Scientist: The residue that stands out at this site is a histidine, the middle one of the triad that gives our target, a HIT domain-containing protein from Actinomycetota, its name.

The target sequence is MERLWAGWRSAYLDATGDVVAPGPDGCVFCGLLSSGLPDEETLVVWRSPLVSVILNAFPYGSGHLLVMPVRHVADLVEVVGDERAALWGAVHAGVEAVTDAYRPGGVNVGANLGRAAGAGIPGHLHVHVLPRWEGDTNFMTTVAQTRVLPETLVETRRKLQSAWPAPA

The starting antibody Fv is VH: EVQLVESGGGLVQPGRSLTLSCGASGFTFSDHSMHWVRQAPGKGLEWVSGIHFVSGRTGYADSVKGRFIISRDNAKNSLYLHMRSLTAEDTALYYCAKVLERIFSDQIILDYWGQGTLVTVSS VL: QSVLTQPPSVSAAPGQKVAISCSGSTSNIGNNLVSWYQQFPGTAPKLLLYDDDQRPSGIPDRFSGSKSGTSATLGITGLQTGDEAVYFCSTSIWLLLLVLFGGGTKLTVL

Co-folded model of the target and the binder:
Amino acid sequence: MERLWAGWRSAYLDATGDVVAPGPDGCVFCGLLSSGLPDEETLVVWRSPLVSVILNAFPYGSGHLLVMPVRHVADLVEVVGDERAALWGAVHAGVEAVTDAYRPGGVNVGANLGRAAGAGIPGHLHVHVLPRWEGDTNFMTTVAQTRVLPETLVETRRKLQSAWPAPA
Amino acid sequence: EVQLVESGGGLVQPGRSLTLSCGASGFTFSDHSMHWVRQAPGKGLEWVSGIHFVSGRTGYADSVKGRFIISRDNAKNSLYLHMRSLTAEDTALYYCAKVLERIFSDQIILDYWGQGTLVTVSS
Amino acid sequence: QSVLTQPPSVSAAPGQKVAISCSGSTSNIGNNLVSWYQQFPGTAPKLLLYDDDQRPSGIPDRFSGSKSGTSATLGITGLQTGDEAVYFCSTSIWLLLLVLFGGGTKLTVL
């Protein structure tokens, strides 16, 4: 699992540790989605022609999803028509999937739009879907105290993939 | 008050190993990713390694990959860097740094730094 | 050599303004947010700006940030002798758990 992540990450770094342009527009998301690598290596949970859903490899909490257009587009307002419908349909499906898989106390859905909101990859729009529990701090403390790694990202992907709702 | 106190530095011969520690206080340690950044004398900052607070995933600079291991012990509020096969290029002041975590965080922001522990690799 | 390119030094008189550049690529600065760190002699770095242009509490508004394409700029107005420090730009690629630093710019206030 860590080796799969390490192998994928190494494919996108040069000898100095800078990002090799992994795909069009020098975008890590574009490179990841067009890599041809197996979904269990890229952590893609669900894909369609217009929208993809990946696990955040560095999540705030368990089941943290990133929902994005396949197209390299920065602004939410440039996502219109069928692409907009597909994007918000995938967000809805993501909420359903994390709710079924994790039975959280709640779910945060949001995006950072523009630099004032703290968009980390402002060149490629992504919507966070983040399950939450009361006392999230306690969950993190328990995992670390036991030295037991949290649920592996491979297991998380399998759970969310299995929980993914059928198309309407 | 956030405090990060590094220790374990010193003079070490090439090819040897050394373990650095960073003791944390003033914040919930288990809620934050942690990083090591080094600075050779008279030089700039070089990112060394990071460890994620949820997934436990680690990252390493290419210059240290395979030789250094980052780890954490949340029960002891401690971050570690196990360094082996040390060379003169590893001579630096090693800083421990805390990440500012946000629920929709898409950036690694190192908001608090320790004062560093000096590692000197010399014959 | 640093992945992000900064001038090694800049200087100006008290009361003047300076701009410190940080050049990268589409893959780092172009698609990701920039932070700036201030380091006084003999001390640890301190977070100065994040998210391209956001100031932490306690940083005066005469420190500003901007980004255009693959280049970021730290602006400092009303220079004070207390601003003499080394300034590092930084960017991160979240999905790679990767932090990049510029080589640092030494500001001298003459």

How should I read what follows?

Colleague: All structures and binding effects here are predicted by computation, not measured at the bench. Binder residues carry HC or LC, for heavy or light chain, and unlabelled ones, like that histidine, His126, are the target's. Numbering is sequential along each chain. Each trial modifies the baseline, the best design so far.

Scientist: With HC Asp31Ser, would the complex be more or less stable?

Colleague: Less stable, by prediction. This CDR-H1 aspartate has no lasting target contact, and the variant cannot be placed reliably, so contacts don't explain the loss.

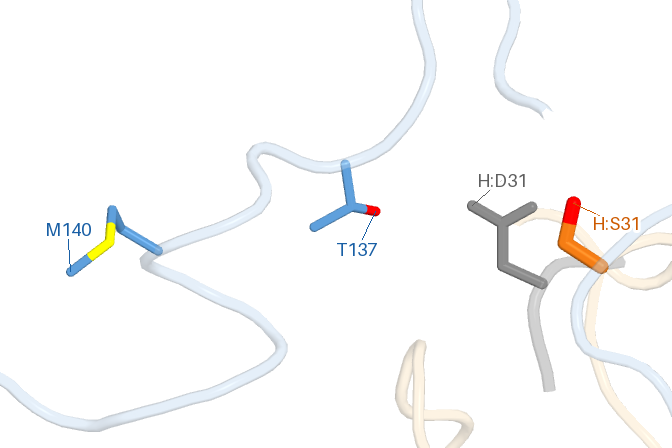
HC Asp31Ser near Thr137 and Met140, with the old side chain gray, the new one orange and target residues blue. These views use one predicted model apiece and draw its polar contacts as dashes; the text counts only contacts that most of the models share.

Scientist: How would you categorise LC Ser27Arg?

Colleague: As affinity-reducing in the model. The CDR-L1 serine rests against Val19. Arginine is much longer and charged, but the variant's position is too uncertain to say what it meets.

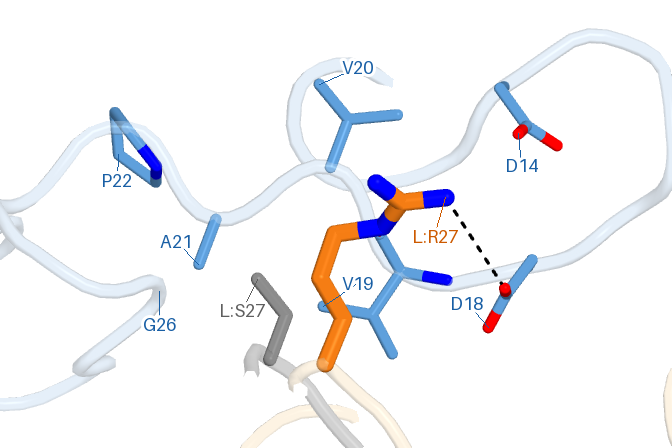
LC Ser27Arg near Asp18, Val19 and Val20.

Scientist: True or false: LC Leu98Gln strengthens binding.

Colleague: False; predicted binding weakens. This CDR-L3 leucine only grazes Arg9, Leu13, Gly17 and Val19. A polar amide may suit that partly greasy patch less well, though there is no dependable structure to check.

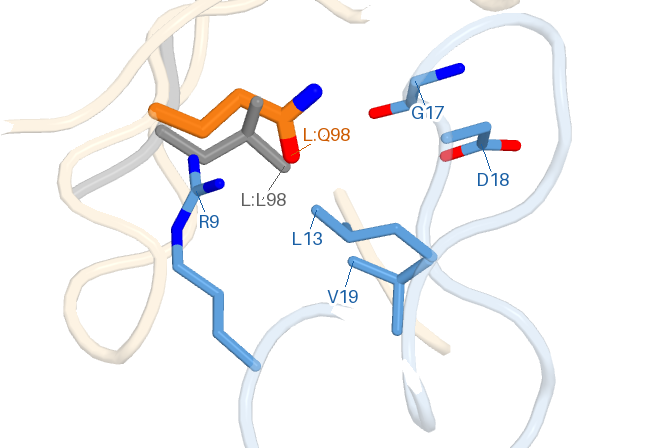
LC Leu98Gln, laid onto the earlier design's pose, near Arg9, Leu13 and Val19.

Scientist: Rate HC Asp31Ser, Val54Ile and Asp106Ser together.

Colleague: Most likely harmful, the predictions say. HC Val54 in CDR-H2 sits against Pro59, Tyr60 and Gly61, while HC Asp106 in CDR-H3 hydrogen-bonds to His126 and the Gly120 backbone. Serine might fall short of those partners, but the variant's placement is unclear, and HC Asp31Ser already does worse alone.

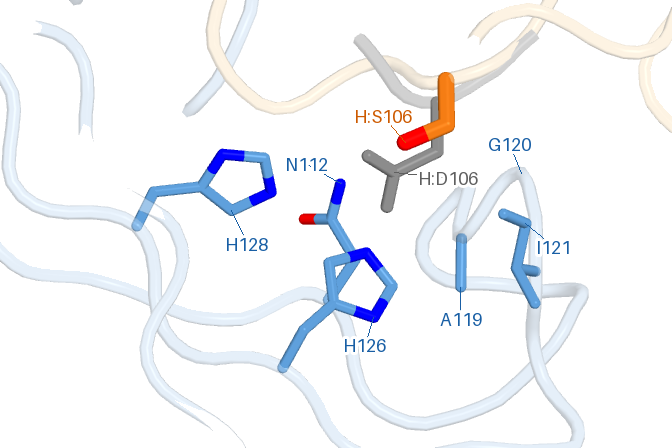
HC Asp106Ser near Gly120, His126 and His128.

Scientist: Suppose LC Asn28Ser were introduced. What would happen?

Colleague: Binding is expected to weaken. The CDR-L1 asparagine hydrogen-bonds to Asp18, which a shorter serine may not reach. That is a guess, since no clear binding mode emerges.

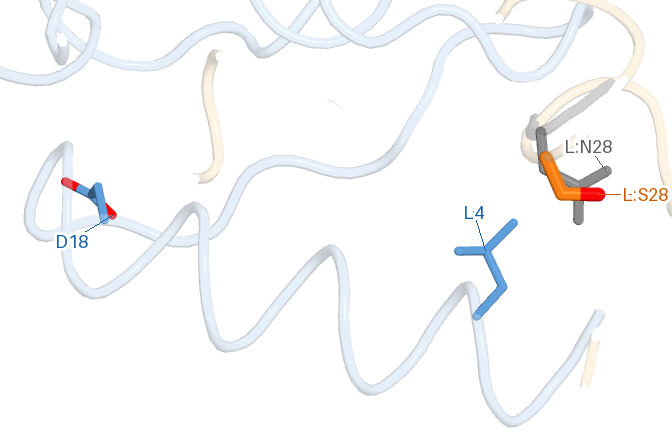
LC Asn28Ser near Leu4 and Asp18.

Scientist: Would HC Ser30Leu, Arg57Gln and Phe104Tyr make the complex more or less stable?

Colleague: Less stable, as computed. HC Ser30 has no regular contact, HC Arg57 leans on Trp5 and Phe58, and HC Phe104 lies against Asn108, Val109, Gly110 and His128. An added hydroxyl could crowd that strand surface, but the variant is poorly located and no single substitution can be blamed.

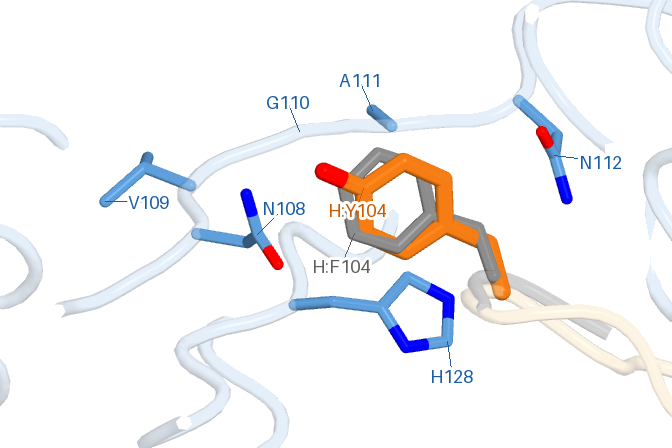
HC Phe104Tyr near Asn108, Val109, Gly110 and His128.

Scientist: Which category fits HC Asp106Glu?

Colleague: Affinity-enhancing, by prediction. Glutamate keeps the aspartate's hydrogen bonds to His126 and the Gly120 backbone, and adds bonds to Asn112 and His128. The extra methylene probably carries the carboxylate far enough to engage the whole polar cluster. This becomes the baseline.

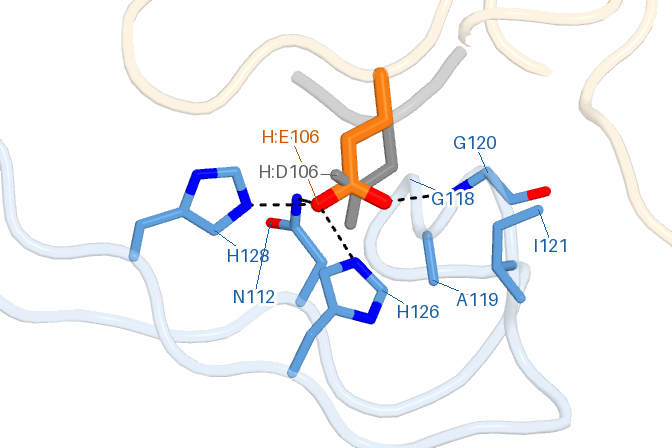
HC Asp106Glu near Asn112, Gly120, His126 and His128.

Scientist: True or false: HC Thr58Ser, Arg102Ile and Glu106Leu together strengthen binding.

Colleague: False; modelled binding gets much weaker, with no trustworthy placement. HC Thr58 hydrogen-bonds to Glu2, and HC Arg102 only brushes Tyr60 and Thr142. Leucine cannot make the glutamate's side-chain hydrogen bonds, which makes it the likeliest cause, though it is not tested alone.

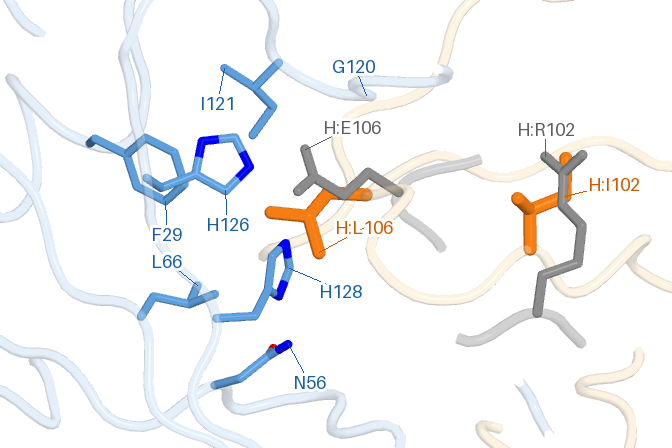
HC Glu106Leu and Arg102Ile, with target residues including Gly120, His126 and His128.

Scientist: How do you rate LC Leu95Phe?

Colleague: Most likely beneficial, going by the model. The CDR-L3 leucine touches Val28 and Phe29, whereas phenylalanine touches Val28 and Ile121. The larger ring seems to span this hydrophobic patch better, and it joins the baseline.

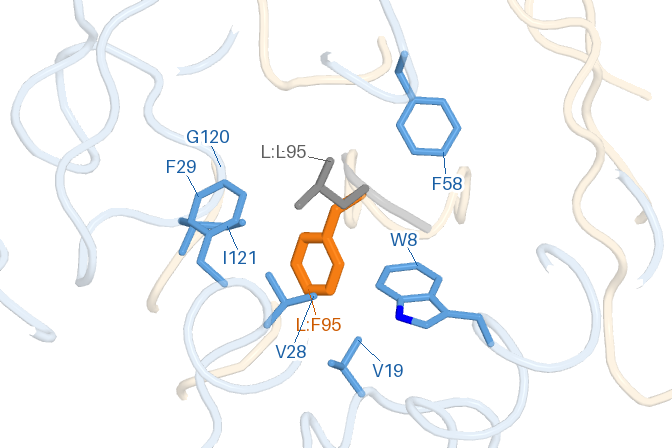
LC Leu95Phe near Val28, Phe29 and Ile121.

Scientist: What would happen with LC Leu33Lys?

Colleague: Predicted binding would probably weaken. The CDR-L1 leucine lies against Arg115 and Gly118. Lysine gives up Gly118 and gains a hydrogen bond to the Ala116 backbone, but it puts a positive charge beside Arg115, which may outweigh the gain.

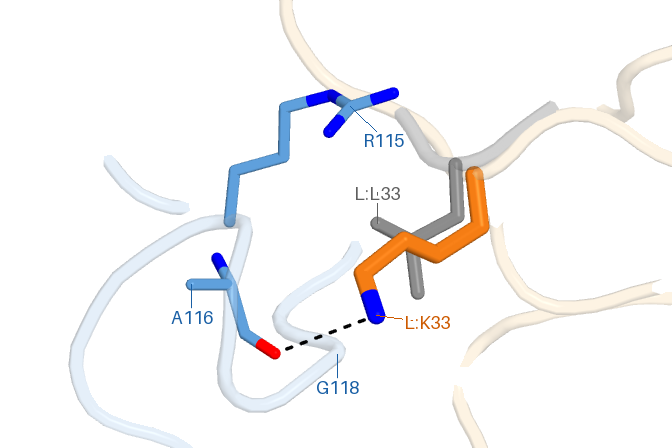
LC Leu33Lys near Arg115, Ala116 and Gly118.

Scientist: With LC Ser27Arg, Ile93Phe and Trp94Phe, is the complex more or less stable?

Colleague: More stable, by prediction, and all three enter the baseline. LC Arg27 keeps the serine's hydrogen bond to the Val19 backbone and now lies against Asp18, a suitable neighbour for a positive side chain. LC Phe93 loses the isoleucine's contact with Val19. LC Phe94 stays on Phe58 but lets go of Ile121, which the tryptophan touched. None can take the credit individually, and LC Ser27Arg alone does worse in the starting design, so context seems to matter.

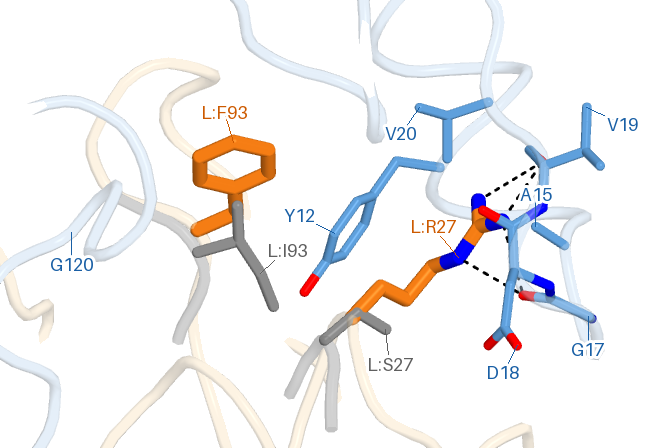
LC Ser27Arg and Ile93Phe near Asp18, Val19 and Val20.

Scientist: How would you categorise LC Leu96Thr?

Colleague: Strongly affinity-reducing in the model. The leucine rests on Val28, while the smaller, more polar threonine only skims Phe58. The binder shifts, and HC Glu106 loses its hydrogen bond to Asn112. This leucine may help hold the whole Fv in position.

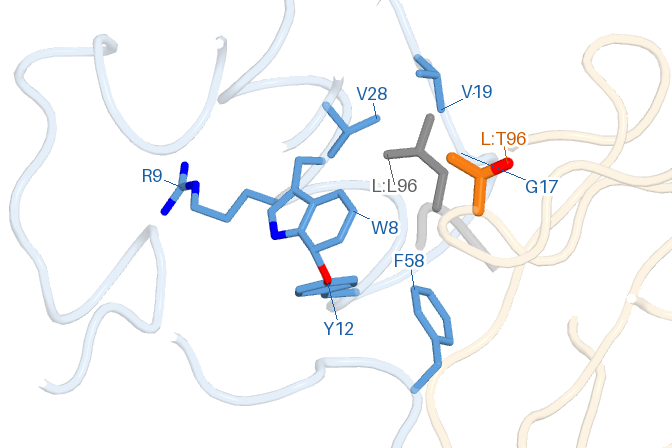
LC Leu96Thr near Val19, Val28 and Phe58.

Scientist: True or false: LC Phe94Met strengthens binding.

Colleague: False; computed binding is far weaker. Both side chains touch Phe58, and although LC Arg27 leaves Asp18, the contacts hardly explain so large a drop. A rigid aromatic ring, whether tryptophan or phenylalanine, may fit Phe58 better than flexible methionine.

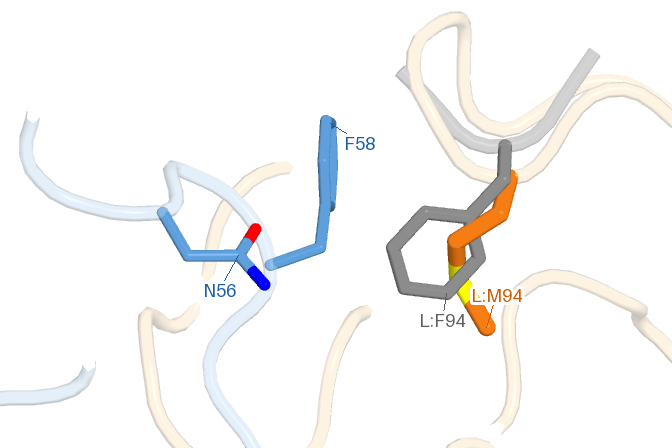
LC Phe94Met near Asn56 and Phe58.

Scientist: Rate LC Asn28Thr, Phe93Val and Leu97Phe together.

Colleague: Most likely very harmful, as predicted. LC positions 28 and 93 have no persistent contact before or after, and LC position 97 stays on Phe58. Yet LC Arg27 leaves Asp18, and the backbones of LC Ile29 and LC Asn32 lose their hydrogen bonds to Arg115. CDR-L1 may be disturbed indirectly, though by which substitution is unclear.

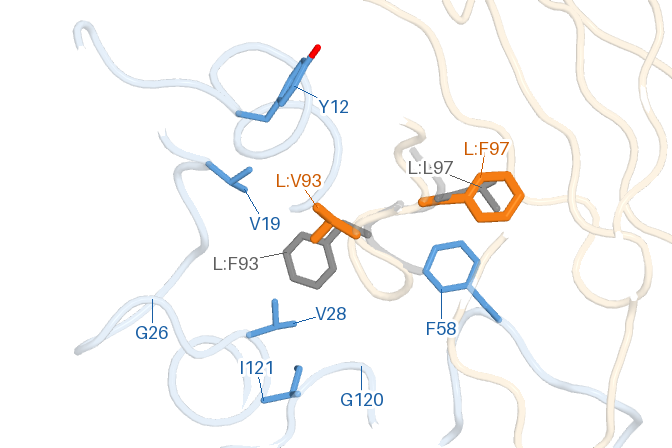
LC Phe93Val and Leu97Phe near Val19, Val28 and Phe58.

Scientist: Suppose HC Gln107Thr, LC Arg27Ser and LC Phe95Leu were introduced?

Colleague: Binding is expected to weaken greatly, and the variant has no reliable position. In the baseline, HC Gln107 hydrogen-bonds to the backbones of Gly118 and Ala119, LC Arg27 engages Asp18 and Val19, and LC Phe95 nestles among Phe29, Leu66, Gly120 and Ile121. Each replacement is smaller, so lost reach is plausible, but their shares cannot be separated.

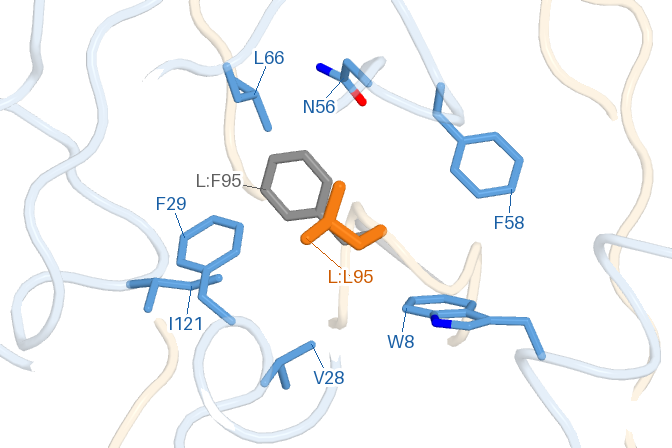
LC Phe95Leu near Phe29, Leu66 and Ile121.

Scientist: Does HC Thr28Ala leave the complex more or less stable?

Colleague: About equally stable, by prediction. Neither side chain at this CDR-H1 position holds a target contact. A few contacts change elsewhere, including LC Arg27 leaving Asp18, so that one may count for little by itself. The baseline stays.

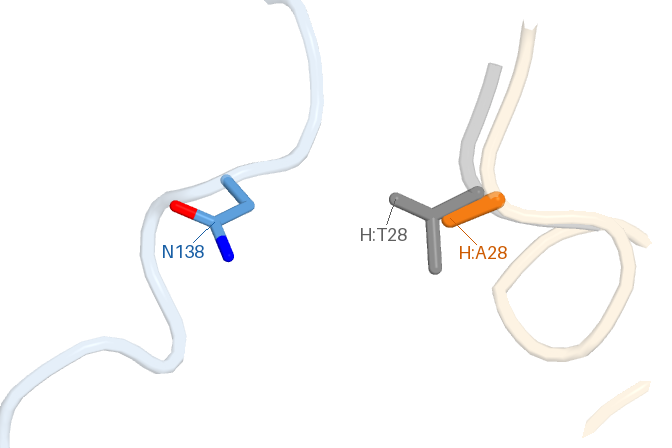
HC Thr28Ala near Asn138.

Scientist: And the category for LC Gly30Glu?

Colleague: Affinity-reducing, as modelled. The glycine only just reaches Arg115. Glutamate hydrogen-bonds to it through its own backbone and forms no salt bridge, while LC Ile29 and LC Asn32 lose their bonds to Arg115 and LC Asn31 leaves Pro122. Glycine may permit a loop shape that glutamate disfavors.

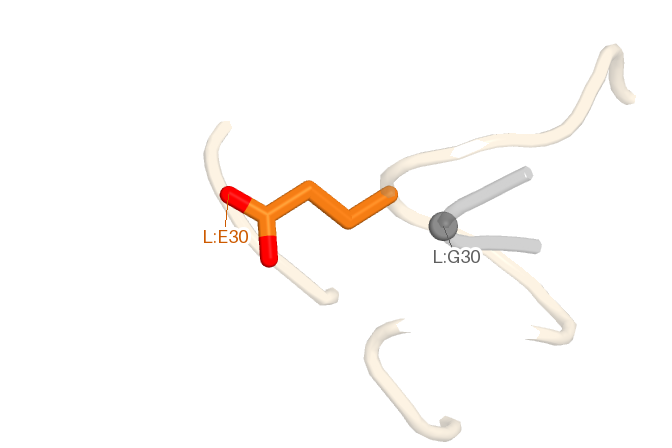
LC Gly30Glu, with no target residue close enough to be drawn.

Scientist: Which design comes out best overall?

Colleague: The one carrying HC Asp106Glu with LC Ser27Arg, Ile93Phe, Trp94Phe and Leu95Phe. It is predicted to bind far better than the start, with a confidently modelled interface.

Its sequence is VH: EVQLVESGGGLVQPGRSLTLSCGASGFTFSDHSMHWVRQAPGKGLEWVSGIHFVSGRTGYADSVKGRFIISRDNAKNSLYLHMRSLTAEDTALYYCAKVLERIFSEQIILDYWGQGTLVTVSS VL: QSVLTQPPSVSAAPGQKVAISCSGSTRNIGNNLVSWYQQFPGTAPKLLLYDDDQRPSGIPDRFSGSKSGTSATLGITGLQTGDEAVYFCSTSFFFLLLVLFGGGTKLTVL

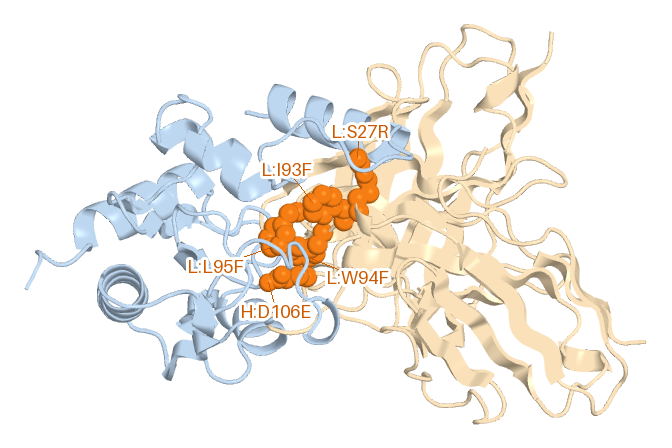
The whole final complex, with the target pale blue, the binder pale orange and side chains that differ from the start as orange spheres.

Scientist: So what does this target want from a binder?

Colleague: The predictions favor glutamate at HC 106, long enough to reach Asn112, His126 and His128. Beside it, HC Ile103 and HC Phe104 cover the strands around Asn108 and Leu130, HC Gln107 bonds to the backbones of Gly118 and Ala119, and CDR-H2 lies along Ala57 to Gly61, though none of these is tested alone.

In CDR-L3 they favor hydrophobic bulk: an aromatic ring at LC 94 against Phe58, phenylalanine at LC 95 against Phe29 and Ile121, and leucine at LC 96 against Val28. Around Arg115, they favor leucine at LC 33 and glycine at LC 30, with CDR-L1 backbone hydrogen bonds and the LC Asp52 salt bridge intact. Arginine at LC 27 is supported only in combination.

They disfavor removing the HC 106 carboxylate, putting smaller or more polar side chains on the CDR-L3 hydrophobic face, placing lysine beside Arg115, and assuming that a residue without target contacts is free to change.